Target, a carrier domain-containing protein: MKTFNQIVEELFGVKEENIKDELSSKDIPNWDSMNYLLFIAELEKEFSMSFSMDEVMNAQTLGDLRVLVEKNKK

Starting binder, a nanobody: QWQLVESGGGLVQAGGSLRLSCTASGFTVSDYLNGWYRQTAGNEREWVAFILSDGQEVYADSVKGRFTISRDNAKNTVYLQMNSLKPEDTAVYYCATLDQPTFELLSWGQGTPVTVSS

Here is the predicted structure of the unmutated complex.
């Protein structure tokens, strides 16, 4: 099972040692709409969860997404 | 005025198929992020699928492999082909148009109900 940080590295190209919760699309060049939605879908698959429409629209940072994953884990 | 009108919902047995349509007026769908979300009573809106301005498609994990989003630019229409339907797919389905860079919700339809009986 992949970790949250491994999926960030895979989809956004940020090495695990450089991952910080305050990083956003402004900081991550590979964070465009396509890769973001692919990232969301991969989190849903890996953690067996579903994001709401509002969560997808409103998340701004890696930290926002990590909190959502931790909240929605089984 | 920007409008989205959904159609194609209805009652279908589990394992069946439906095709939803969403026709836009007042704007060109291919300039935006378009997609579908769904809602059951008392629950948050659940994203389903999006199609990007360049035609790339992304699906929620719960529908991947069963649903297909598409776009016909000549008709200014977005489609959702739903196959292998399950009772848990029962919801009101809404199409939505979002600003692609910001994910701001710009327009949404009235909703089309889909009921999947067991």
């Amino acid at each position: 099972m992949k970790t949250f940080n491994q999926i960030v590295e895979e989809l956004f190209g940020v090495k695990e040692e450089n991952i910080k919760d305050e990083l956003s699309s402004k900081d991550i060049p590979n964070w465009d709409s396509m890769n973001y939605l692919l990232f969301i879908a991969e989190l849903e698959k890996e953690f067996s969860m579903s994001f709401s429409m509002d969560e997808v629209m409103n998340a701004q940072t890696l930290g926002d997404l990590r909190v959502l994953v931790e909240k929605n884990k089984k | 005025q920007w409008q989205l009108v959904e159609s194609g919902g209805g009652l279908v047995q589990a394992g069946g198929s439906l095709r939803l349509s969403c026709t836009a007026s007042g704007f060109t769908v291919s300039d935006y992020l378009n997609g579908w979300y769904r809602q059951t009573a008392g629950n948050e809106r659940e994203w389903v699928a999006f199609i990007l301005s360049d035609g790339q498609e992304v699906y929620a994990d719960s529908v991947k492999g069963r649903f297909t989003i598409s776009r016909d630019n000549a008709k200014n229409t977005v489609y959702l082909q739903m196959n292998s339907l399950k009772p848990e797919d029962t919801a009101v389905y809404y199409c939505a148009t979002l600003d692609q860079p910001t994910f701001e919700l710009l327009s949404w339809g009235q909703g089309t109900p889909v009921t999947v009986s067991s």

The site is mostly helical, taking in much of target Ser33 to Lys45 and Met53 to Met57, plus the loop residues Ser50 to Ser52. The binder meets it with CDR2, CDR3 and several framework residues. Numbering runs sequentially along each chain and follows no antibody scheme. Every structure and every change in binding here is computed; none is measured. Each variant is built on the template, meaning the best design so far, and all mutations are in the binder.

The first variant changes glutamine 56 to glutamate, in CDR2, where the glutamine rests against target Met34. Per the model, this probably impairs recognition severely. No reliable pose emerges, perhaps because a charge is poorly tolerated beside the nonpolar methionine.

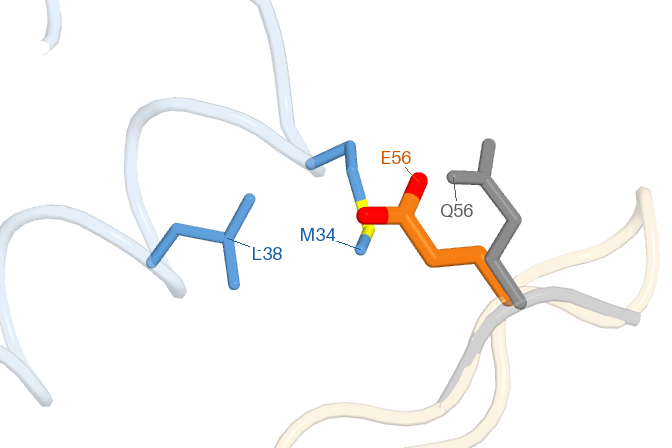
Glutamine 56 (gray) to glutamate (orange), overlaid on the template pose, with target Met34 and Leu38 (blue). These views use one predicted model apiece and draw its polar contacts as dashes; the text follows the consensus of the predictions, so the two can differ.

Valine 58 to glycine removes a CDR2 side chain that touches target Met34, Leu37 and Leu38. By the model's reckoning, this variant is a far weaker binder than the template. It cannot be placed with confidence, and the likely cost is an uncovered hydrophobic patch.

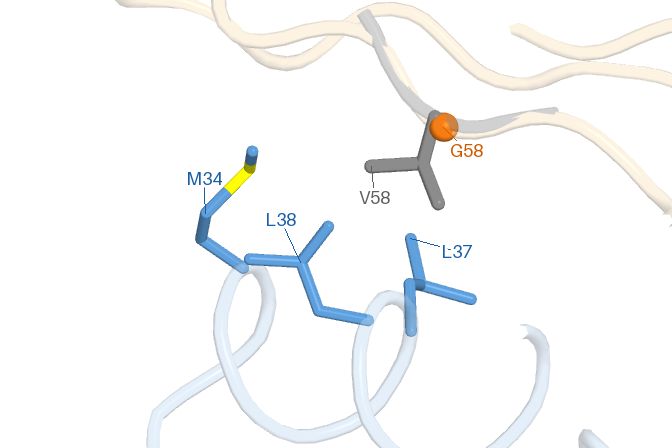
Valine 58 to glycine, overlaid on the template pose, with target Met34, Leu37 and Leu38.

In CDR3, leucine 98 to tyrosine is paired with leucine 105 to tyrosine. Leu98 lies against target Met53 and Met57, while Leu105 grazes Met57. Predicted binding is impaired, and the pose is uncertain. The rings may be too bulky for these methionines, though neither mutation can be blamed alone.

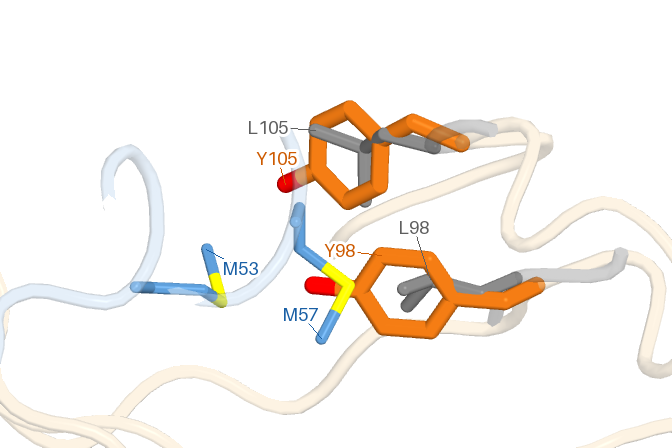
Leucines 98 and 105 to tyrosine, with target Met53 and Met57.

Leucine 105 to isoleucine alters only the residue that grazes target Met57. Carrying it, the nanobody is predicted to bind far more weakly than the template, with no dependable pose. So faint a contact does not explain so large a loss.

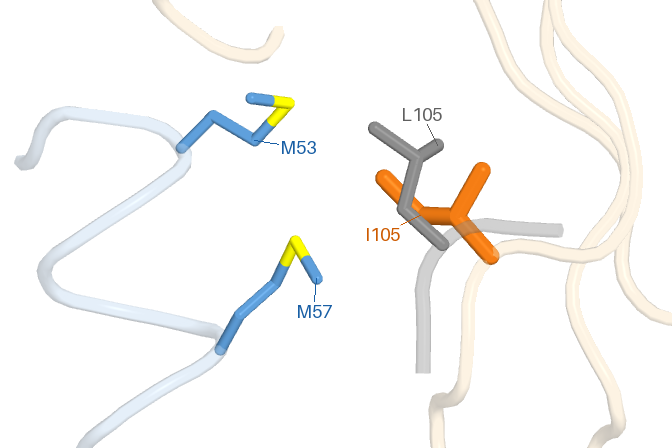
Leucine 105 to isoleucine, with target Met53 and Met57.

Valine 58 to asparagine puts an amide where the valine meets target Met34, Leu37 and Leu38. Per the model, recognition probably suffers greatly. No pose is convincing, which suggests that a polar group of similar size cannot stand in for hydrocarbon here.

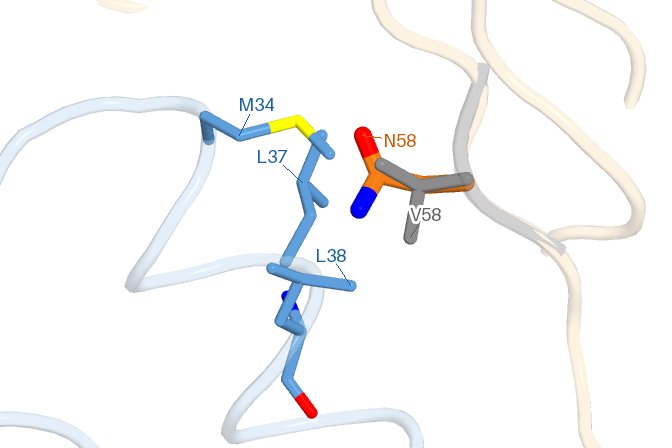
Valine 58 to asparagine, overlaid on the template pose, with target Met34, Leu37 and Leu38.

Phenylalanine 50 to tryptophan enlarges a CDR2 ring seated on target Leu37 and Met53. The model rates this variant a much weaker binder than the template and cannot settle on its placement. The space probably has no room for an indole.

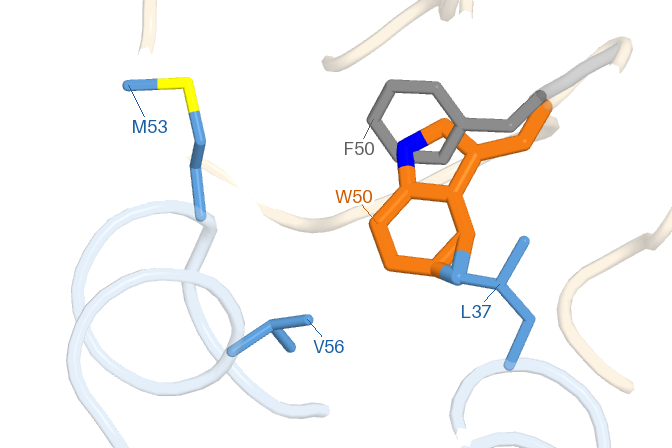
Phenylalanine 50 to tryptophan, with target Leu37, Met53 and Val56.

Valine 58 to tyrosine brings a ring to the position facing target Met34, Leu37 and Leu38. Computed binding is impaired. The binder adopts a different pose, in which Tyr58 touches target Met53, Asp54 and Met57 and hydrogen-bonds to Asp54. The move suggests that the ring does not fit where valine sits.

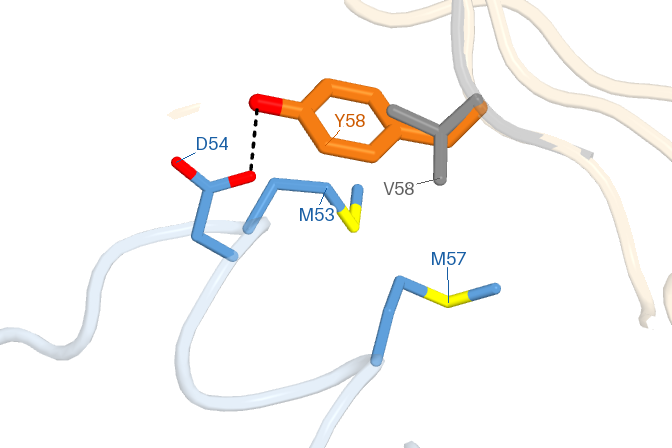
Valine 58 to tyrosine, with the template overlaid on the new pose beside target Met53, Asp54 and Met57.

Glutamine 100 to glutamate adds a charge to a CDR3 residue that has a backbone hydrogen bond with target Ser33. Carrying it, the nanobody is expected to bind more strongly, and this variant becomes the template. The same bond persists, so the contacts do not explain the gain.

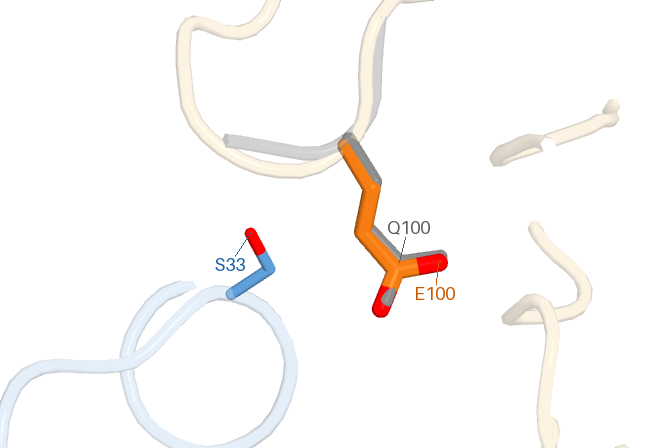
Glutamine 100 to glutamate, with target Ser33.

Leucine 98 to glycine removes a side chain that, in this template, leans on target Met53. Per the model, the mutation probably impairs recognition sharply. No trustworthy pose remains. A gap beside the methionine or a looser CDR3 could be responsible.

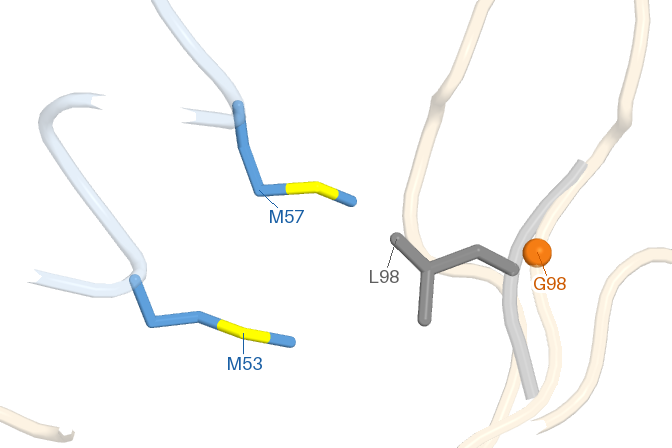
Leucine 98 to glycine, with target Met53 and Met57.

Leucine 98 to valine shortens the same neighbor of target Met53 while keeping it hydrophobic. By the model's reckoning, the variant is far weaker than the template. Val98 touches target Met57 instead of Met53, so leucine's reach and shape seem to matter along with its hydrophobicity.

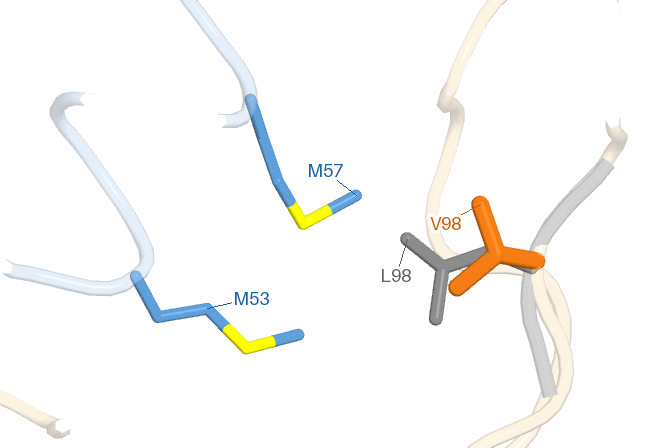
Leucine 98 to valine, with target Met53 and Met57.

Phenylalanine 50 to tyrosine comes with leucine 52 to phenylalanine, both in CDR2. Phe50 contacts target Leu37 and Met53, and Leu52 contacts target Ser33 and Met34. Modelled binding is impaired. Phe52 adds target Leu37, but Tyr50 only brushes its former partners. Binder Trp47 gains target Ala41 while losing Met53 and Val56, and binder Glu44 loses its hydrogen bond to target Ser52. The combined bulk may lever the framework away.

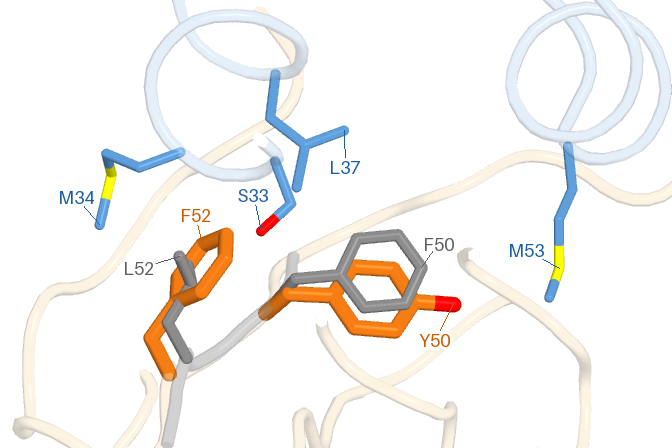
Phenylalanine 50 to tyrosine and leucine 52 to phenylalanine, with target Ser33, Met34, Leu37 and Met53.

Glutamate 100 to glycine strips the side chain from the residue with the backbone bond to target Ser33. With this mutation, the binder is predicted to be far weaker than the template, and its pose is unresolved. Glycine may leave the loop too flexible to hold that bond.

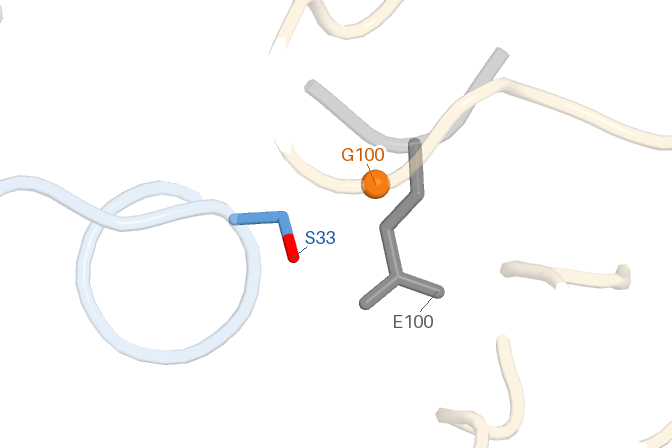
Glutamate 100 to glycine, with target Ser33.

Phenylalanine 50 to tyrosine now accompanies phenylalanine 103 to serine. Phe50 sits on target Leu37 and Met53, while Phe103, in CDR3, covers target Ser33, Tyr36 and Leu37. Per the model, the pair probably damages recognition heavily, and no reliable complex forms. Losing the ring at 103 is a plausible cause, but the added hydroxyl at 50 may contribute.

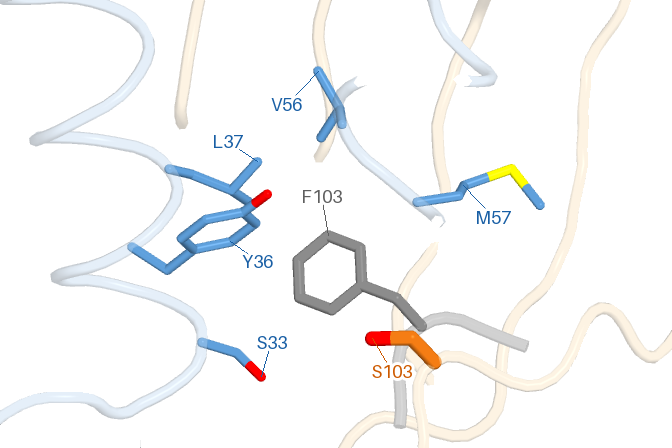
Phenylalanine 103 to serine, overlaid on the template pose, with target Ser33, Tyr36, Leu37, Val56 and Met57.

Leucine 52 to glycine removes the side chain lying against target Ser33 and Met34. By the model's reckoning, this variant is a stronger binder, and it becomes the template, with Glu100 retained. Gly52 hardly reaches Met34. Binder Trp47 picks up target Leu37 and Ala41 and gives up Val56, while binder Leu98 loses target Met53. Less bulk may let the binder settle more comfortably, though these mixed changes offer no clear explanation.

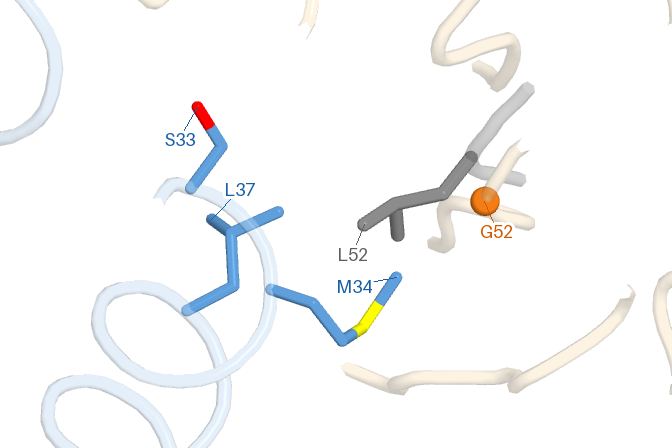
Leucine 52 to glycine, with target Ser33, Met34 and Leu37.

Glutamine 56 to phenylalanine is combined with tyrosine 59 to glutamate, also in CDR2. Gln56 touches target Met34, and Tyr59 skims target Ala41. Predicted binding is improved, and both mutations join the template. Phe56 spreads over target Ser33, Met34 and Leu37, while Glu59 stays marginal. Binder Trp47 regains target Val56 in place of Leu37, binder Leu98 regains target Met53, and binder Val58 loses target Met34. Binder Glu100 trades its backbone bond with target Ser33 for a side-chain one. Wider hydrophobic cover by the ring is a likely reason, but the two mutations are not tested separately.

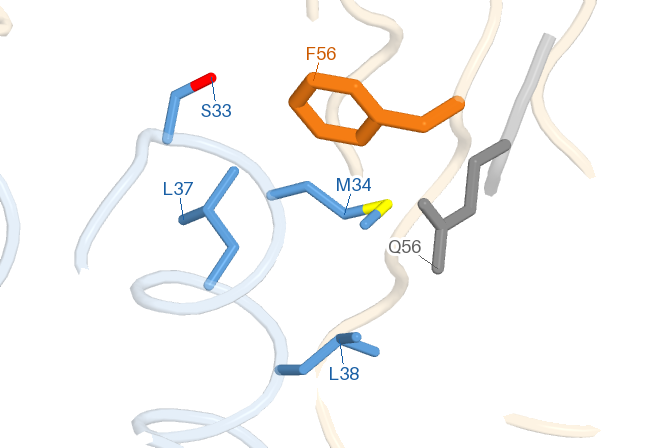
Glutamine 56 to phenylalanine, with target Ser33, Met34, Leu37 and Leu38.

Glutamate 100 to leucine is paired with phenylalanine 103 to aspartate. Glu100 touches and hydrogen-bonds to target Ser33, and Phe103 now contacts target Ser33, Tyr36, Leu37 and Val56. Carrying both, the binder is expected to be far weaker than the template, and it has no credible pose. The lost side-chain bond, a charge against a nonpolar surface, or both could account for this.

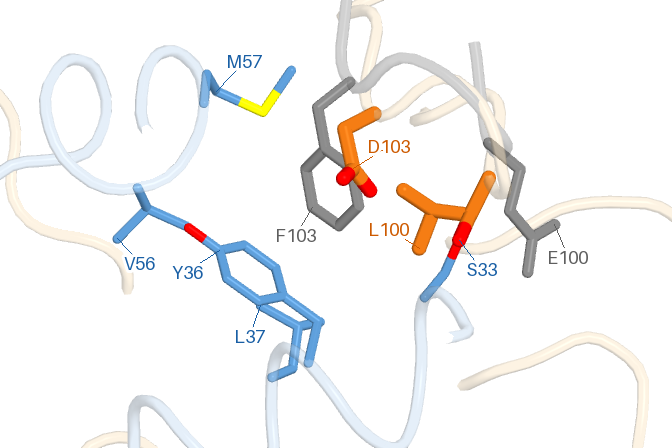
Glutamate 100 to leucine and phenylalanine 103 to aspartate, with target Ser33, Tyr36, Leu37, Val56 and Met57.

Phenylalanine 56 to asparagine replaces the ring on target Ser33, Met34 and Leu37 with a short amide. Per the model, this probably impairs recognition. Asn56 only grazes Met34. Binder Glu100 returns to its backbone bond, binder Trp47 swaps target Val56 for Leu37, and binder Val58 recovers target Met34. Since Glu59 is unchanged, the result supports a contribution from the ring itself.

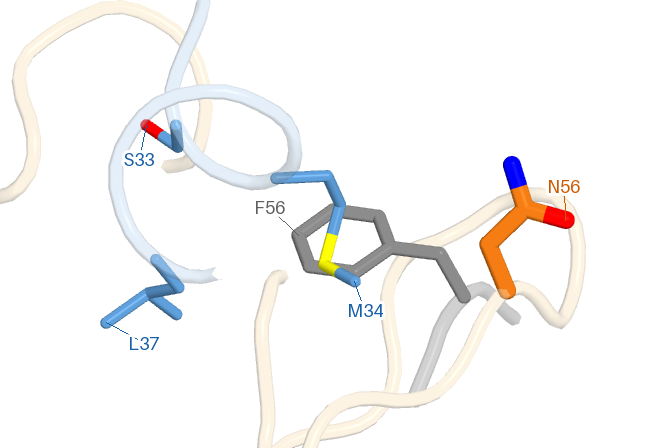
Phenylalanine 56 to asparagine, with target Ser33, Met34 and Leu37.

Phenylalanine 103 to tryptophan enlarges the ring on target Ser33, Tyr36, Leu37 and Val56. The model reckons this variant a weaker binder than the template. Trp103 hydrogen-bonds to Ser33, keeps the other partners and reaches target Met57, while binder Trp47 adds target Leu37. These contacts do not explain the loss, although crowding is possible.

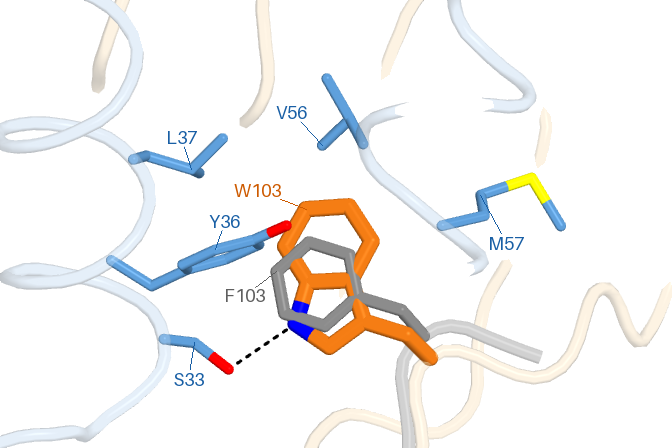
Phenylalanine 103 to tryptophan, with target Ser33, Tyr36, Leu37, Val56 and Met57.

The best design overall carries leucine 52 to glycine, glutamine 56 to phenylalanine, tyrosine 59 to glutamate and glutamine 100 to glutamate. It is predicted to bind far better than the start, and its interface is modelled with confidence.

Final sequence: QWQLVESGGGLVQAGGSLRLSCTASGFTVSDYLNGWYRQTAGNEREWVAFIGSDGFEVEADSVKGRFTISRDNAKNTVYLQMNSLKPEDTAVYYCATLDEPTFELLSWGQGTPVTVSS

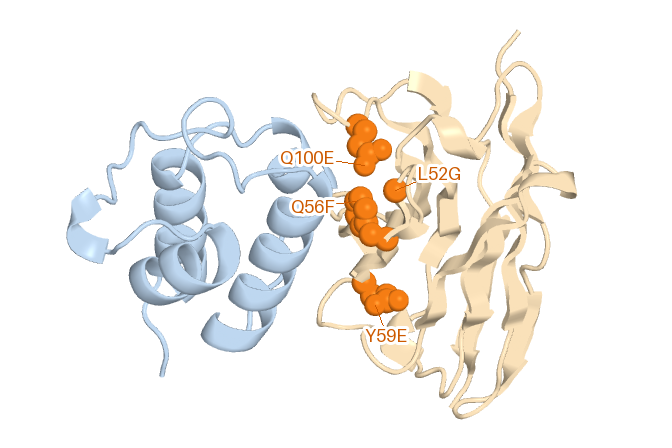
The whole final complex, with the target pale blue, the binder pale orange and the side chains that differ from the start as orange spheres.

The predictions favor a binder that fits closely over the target's hydrophobic face, around Met34, Leu37 and Met53. The framework supplies much of the contact, though these positions are never varied. Binder Trp47 lies on target Ile40, Ala41, Phe51, Met53 and Val56, and binder Tyr37 also meets Met53. Binder Arg45 makes a backbone bond to that methionine and a salt bridge with target Asp54. Binder Trp47 and Asp61 hydrogen-bond to target Glu44, and the binder's own Glu44 to target Ser52.

In the binder's loops, the model prefers phenylalanine at 50, 56 and 103, a compact valine at 58, and leucine at 98 and 105 beside the target methionines. It also favors glycine at 52 and glutamate at 100, facing target Ser33. Glutamate at 59 is compatible, with no benefit shown on its own. The predictions argue against larger rings at 50 and 103, polar side chains at 56 and 58, bulk at 58, beta-branched replacements for the two leucines, and glycine at 58, 98 or 100.